# A helical minibinder against a DUF952 protein

The starting design was a 67-residue minibinder that lay against a DUF952 domain-containing protein from Balneolaceae, touching it with three helices and a loop.

Target: MQEDLIFHAVSRRKWTRLNKNGQFTPEDFEEEGKIQCAVPDKLQEYLNTHFKDRKNLILLVIDVSRLATNIRKSKENGYIYLKDPINIDAILDKIRIDSNEKGEFDLSVKSFT

Starting design: MDFRERFRQKLRELFEEYPKPEDITLEPVRELLKRLMPDSPYFSPATVEVMKNIVIRRWRRFYRERQ

On binder helix 1, F3 and F7 gathered around target L92, joined by L36 from helix 2. The following loop covered target D4 and L5. Helix 3 placed V50 against target F7, P40 and L43, laid I54 on target I95, and paired R58 with target D93 in a salt bridge.

All structures and effects on binding described here were computed rather than measured. Each trial mutated the best design so far, called the reference, and was compared with it. Residues belong to the binder unless marked as the target's.

## Helices 1 and 3 along the target strands

In trial 1, F7L with N53F was predicted to be detrimental to binding relative to the reference. The smaller L7 no longer reached target L92, and nearby F3 lost most of its contacts. On helix 3, F53 still touched target L107, but its ring could not replace the asparagine's hydrogen bonds to the backbone of target L107 and V109. Either mutation could have been responsible.

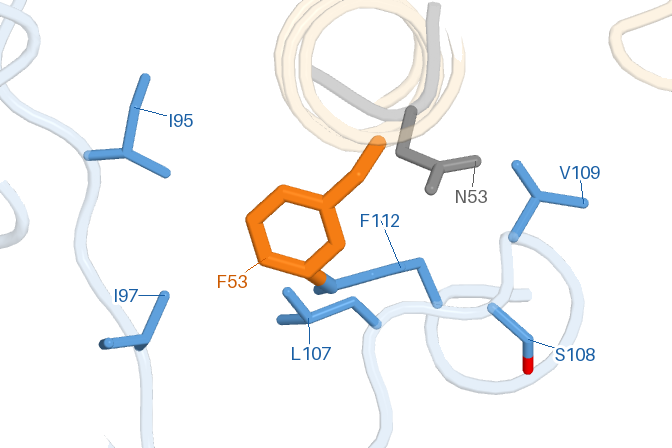
N53F near target L107, S108 and V109, with the old side chain gray, the new one orange and target residues blue. Only one of the repeated predictions is pictured each time, with dashes for its possible hydrogen bonds; the text counts only contacts that most of the models share.

Trial 2 combined I54Y and R57L, and the computed verdict was strongly destabilizing for binding. Both original residues had rested on target I95, and R57 had hydrogen-bonded to the backbone of target R96. The variant could not be placed reliably, so crowding by the larger tyrosine was only a possible explanation.

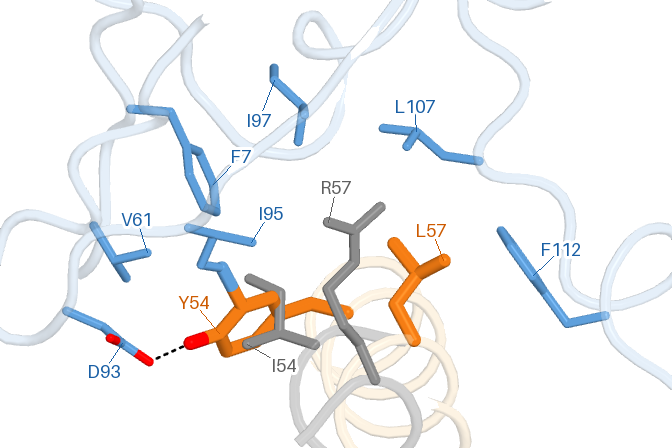
I54Y and R57L near target V61, I95 and I97.

Trial 3, R4W with A46Y, was worth a look because it greatly impaired predicted binding. R4 had touched target L92, while A46 on helix 3 had sat against target P40 and D41. A site occupied by alanine may have had little room for a ring, but no dependable pose emerged to show this.

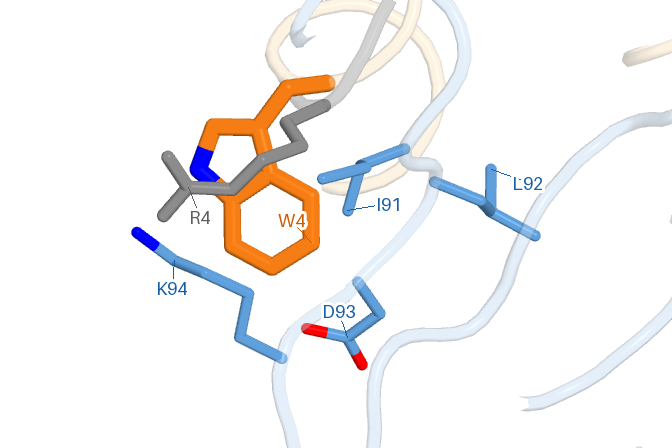
R4W laid onto the reference pose, beside target I91, L92, D93 and K94.

## The loop and the neighboring helix contacts

In trial 4, F3D with M37K pushed modelled binding downward. D3 formed a salt bridge with target R66, but approached the like-charged target D63 and gave up the ring's packing against target I91 and L92. In the loop, K37 left target L5, gaining a salt bridge to target D63 and a hydrogen bond to target S65. The new polar pairs apparently did not repay the lost nonpolar contact.

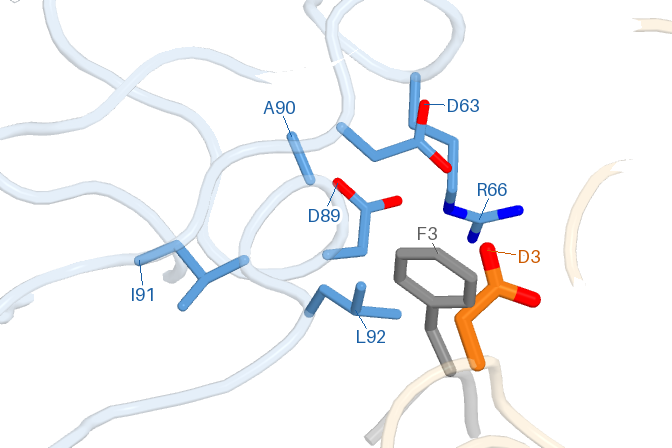
F3D among target D63, R66, I91 and L92.

With V50F and R57S in place in trial 5, binding was expected to be weaker than for the reference. F50 left target P40 and reached target L59, L107 and F112. The short S57 lost both the contact with target I95 and the hydrogen bond to target R96. Wider contact at position 50 thus did not ensure a better design.

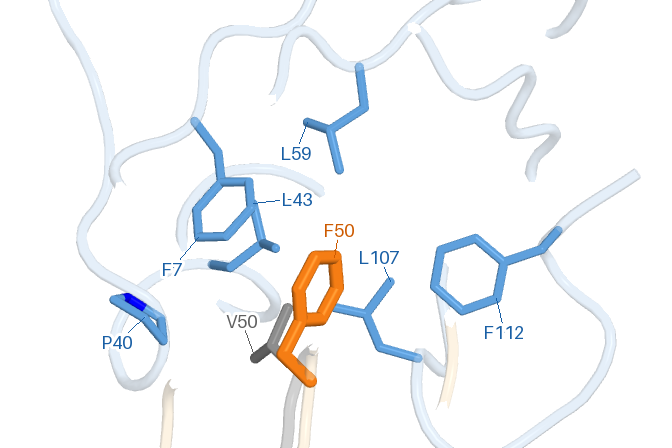
V50F among target F7, P40, L43, L59, L107 and F112.

For the R4Y and Y42H variant of trial 6, the interface was predicted to bind about as well as before. Y4 lay against target D93 and K94 instead of target L92, removing a positive charge near that lysine. Loop residue 42 only grazed the target in either form. The starting design remained the reference.

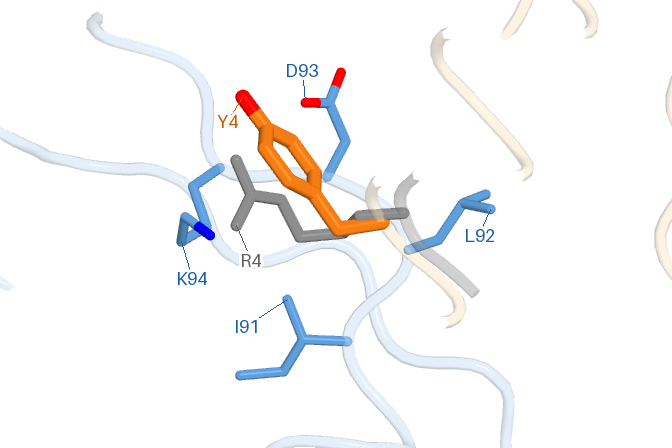
R4Y beside target L92, D93 and K94.

In trial 7, R4Y with T47V was computed to be detrimental to binding. The binder shifted, bringing Y4 against target R66, while F3 moved toward target D4 and L5. On helix 3, V47 exchanged target L5 for target F7. Since R4Y had been tolerated in trial 6, suspicion fell on replacing the threonine hydroxyl with a methyl group, although T47V was not tested alone.

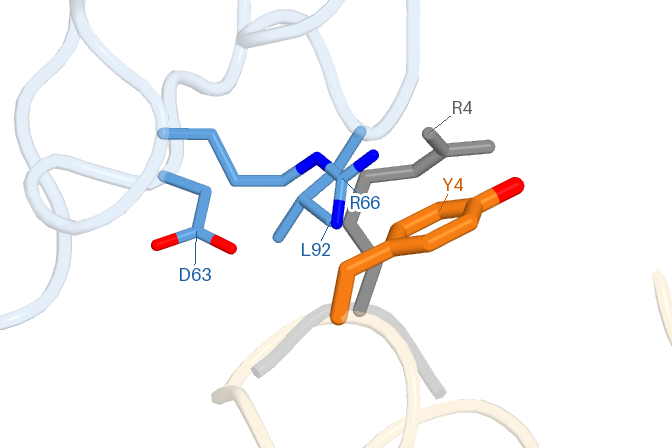
R4Y near target D63, R66 and L92, with the old binder laid onto the new pose.

Trial 8 paired V50T with I56W, and the predicted verdict was a large loss of binding. T50 kept target F7 but lost target P40 and L43, whereas W56 kept target V109 and added target F112. A hydroxyl is costly to bury among nonpolar side chains, which made position 50 the more plausible source of trouble.

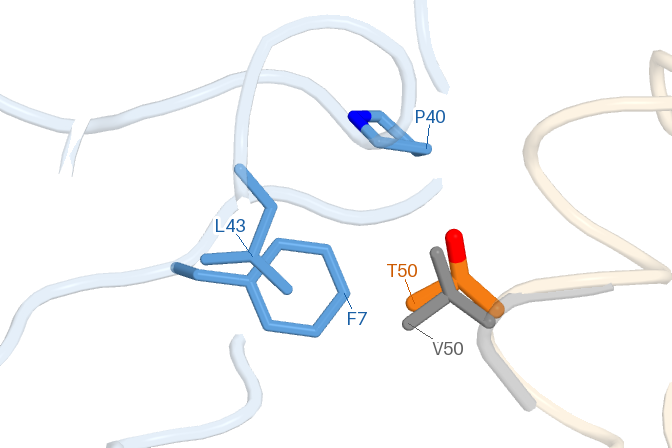
V50T against target F7, P40 and L43.

## The surfaces around target L92 and F112

Trial 9, F7L with L33Q, deserved attention because it sharply impaired modelled binding. No trustworthy pose was found. Binder F7 had covered target L92 and D93, while L33 on helix 2 had made no consistent target contact. Glutamine there might have disturbed the binder's own packing, compounding the loss of the ring.

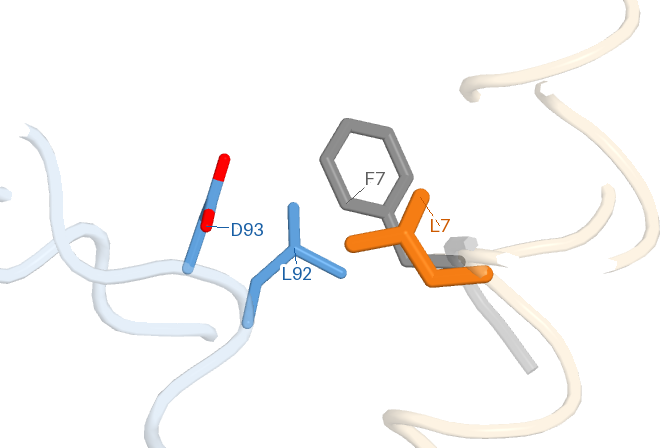
Binder F7L laid onto the reference pose, beside target L92 and D93.

In trial 10, I54M with R60S drove predicted binding far downward. I54 had rested on target I95, whereas R60, farther along helix 3, had merely brushed target F112. Flexible methionine may have been a poor substitute for branched isoleucine, but the variant's placement was too uncertain to tell.

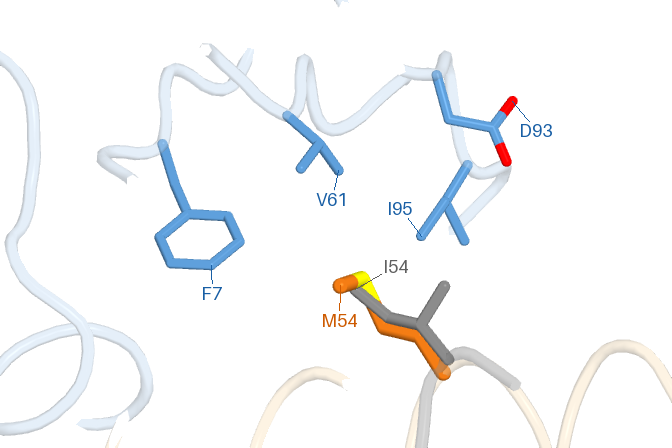
I54M near target F7, V61, D93 and I95.

With N53F and R60I in place in trial 11, computed binding was about the same as for the reference, which was retained. F53 again gave up the hydrogen bonds to the target backbone, while I60 settled against target F112 and I54 reached target V61. Those bonds were therefore either dispensable or offset by new contacts. This also suggested that F7L had contributed to the decline in trial 1.

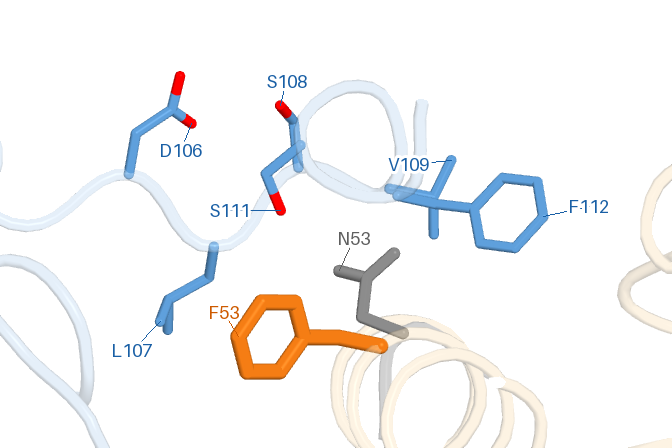
N53F beside target L107, S108, V109 and F112.

For the R4S and I56A variant of trial 12, the interface was predicted to bind better, and this design became the reference. S4 made little contact, but it removed a positive charge near target K94. Despite its size, A56 touched target F112 as well as target V109. Elsewhere, F3 gained target A90 and M51 gained target L92. Less repulsion, closer seating, or both could have accounted for the gain.

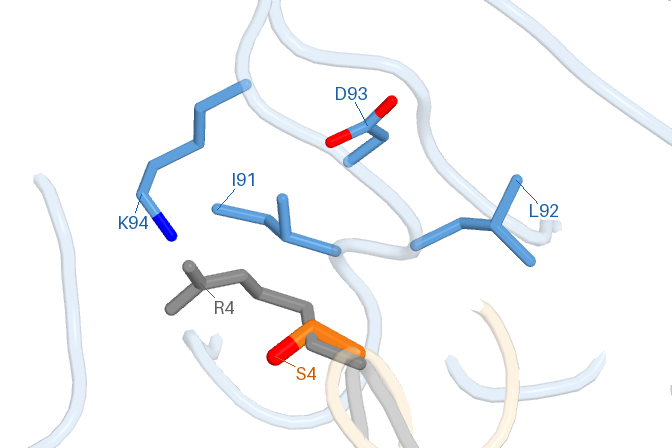
R4S beside target I91, L92 and K94.

In trial 13, F3M with I54V was expected to be detrimental to binding relative to the new reference. M3 kept target R66 and L92 but lost target D63, A90 and I91, while the shorter V54 still touched target I95. The visible losses lay mainly at position 3, suggesting that a broad ring covered this surface better than a slender chain.

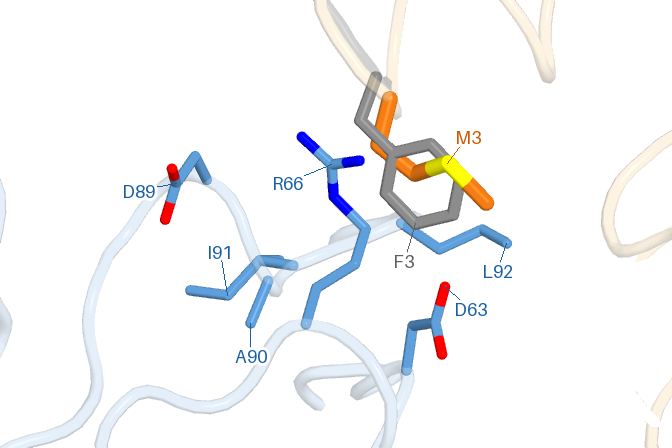
F3M among target D63, R66, A90, I91 and L92.

## Helix 2 and its neighbors on helices 1 and 3

Trial 14 introduced L36D and A56S, and the modelled verdict was destabilizing for binding. The binder adopted a different pose. D36 lost the leucine's contact with target L92 and lay near target D4, where like charges would repel. S56 no longer held target V109 or F112. Both mutations had put polar groups in place of nonpolar contacts.

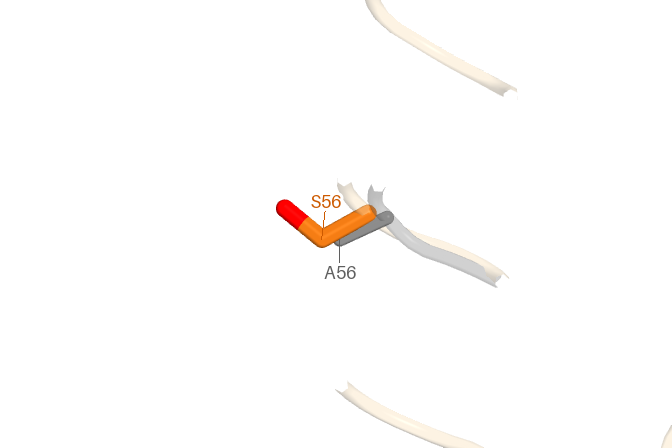
A56S with the old binder laid onto the new pose and no target residue near enough to draw.

Trial 15, F3K with F7Y, merited a look because it impaired predicted binding. K3 formed a salt bridge with target D63, and Y7 added a hydrogen bond to target D93 while preserving its packing. However, position 3 again lost target A90 and I91. As in trial 4, added polar bonds seemed a poor exchange for the phenylalanine, perhaps because polar groups must shed water to pair.

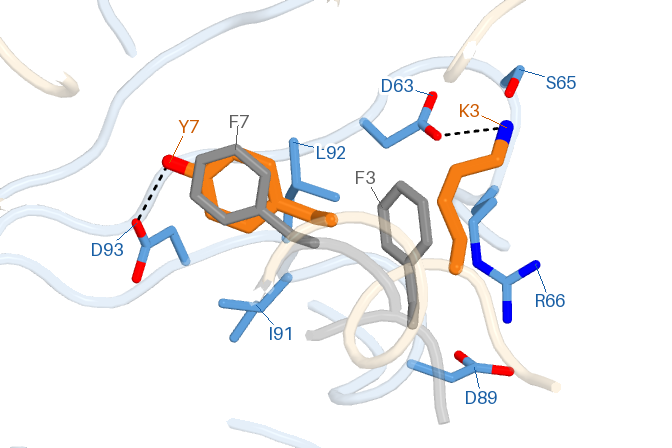
F3K and F7Y near target D63, R66, L92 and D93.

In trial 16, L36R with R60L pushed computed binding steeply downward. In the reference, L36 had touched target L92 and R60 had touched target T113. The variant gave no reliable structure from which to read a cause, although both charged replacements of L36 had now accompanied a decline.

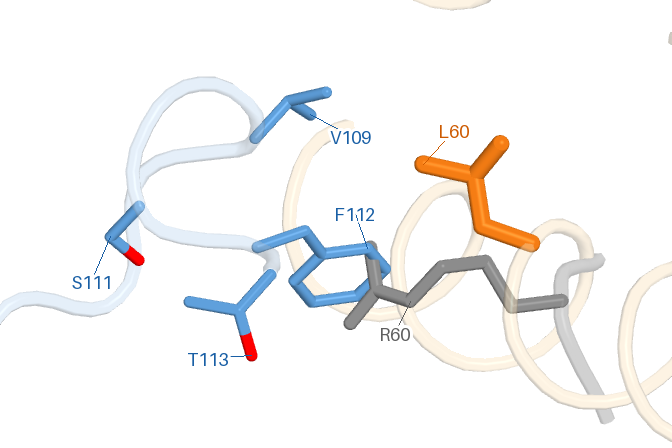
R60L near target V109, S111, F112 and T113.

With R6F and A56Y in place in trial 17, binding was predicted to be stronger, and both mutations entered the reference. F6 on helix 1 made no lasting target contact, but the positive charge near target R66 was gone. Y56 presented a larger surface to target V109 and F112, and I54 gained target V61, though M51 lost its contacts. Charge relief and aromatic packing were both plausible contributors, and the trial did not separate them.

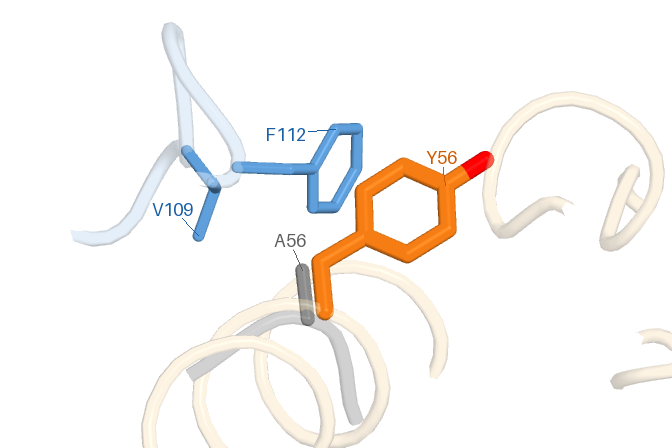
A56Y against target V109 and F112.

For the R57I and R60I variant of trial 18, modelled binding was essentially unchanged, and the reference was kept. Both arginines had touched target V109. I57 lay against target I95 instead and lost the hydrogen bond to target R96, while I60 had no stable partner. N53 regained a hydrogen bond to the backbone of target L107, possibly compensating. R57 thus appeared replaceable, pointing toward I54Y and V50F as the likelier liabilities in trials 2 and 5.

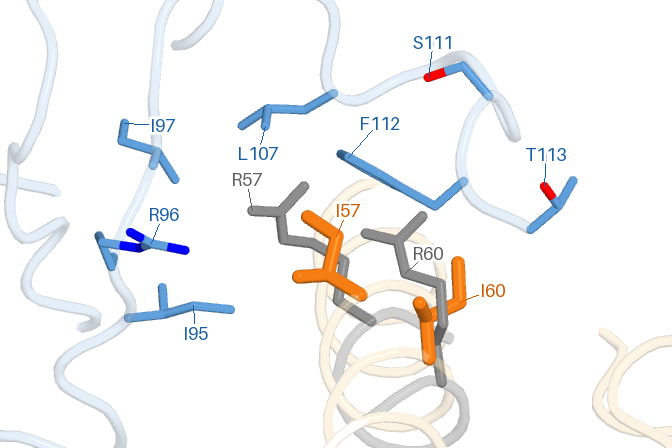
R57I and R60I near target I95, R96, F112 and T113.

## The whole interface

The best design came from trial 17. It differed from the start by R4S, R6F and I56Y, and its predicted binding was far better, with a confidently modelled interface.

Final design: MDFSEFFRQKLRELFEEYPKPEDITLEPVRELLKRLMPDSPYFSPATVEVMKNIVYRRWRRFYRERQ

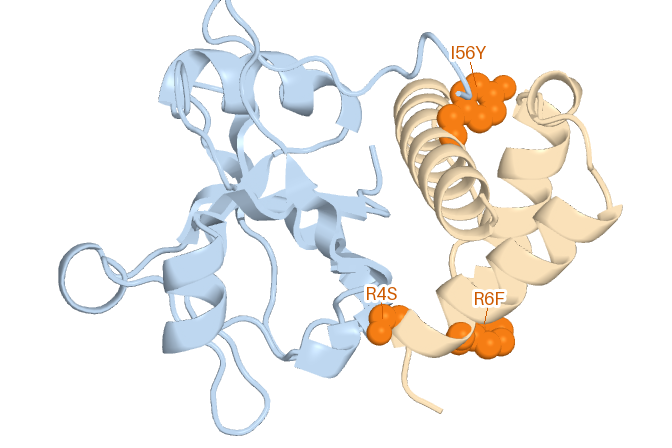
The final complex, with the target pale blue, the binder pale orange and side chains that differ from the start as orange spheres.

The predictions favored a nonpolar cluster around target L92, with phenylalanines at binder positions 3 and 7 and leucine at 36. On helix 3, they favored compact, branched side chains: V50 against target F7, P40 and L43, and I54 against target V61 and I95. Alanine and then tyrosine at 56 accompanied gains beside target V109 and F112. R58 kept its salt bridge to target D93 but was never varied, while N53, R57 and R60 could be replaced in some combinations.

Because mutations came in pairs, each single-position preference remained an inference. Taken together, the predictions favored uncharged residues at 4 and 6, where arginines had faced target K94 and R66. They disfavored charges at 3 and 36, changes of size or shape at 50 and 54, and giving up established nonpolar packing to gain a salt bridge.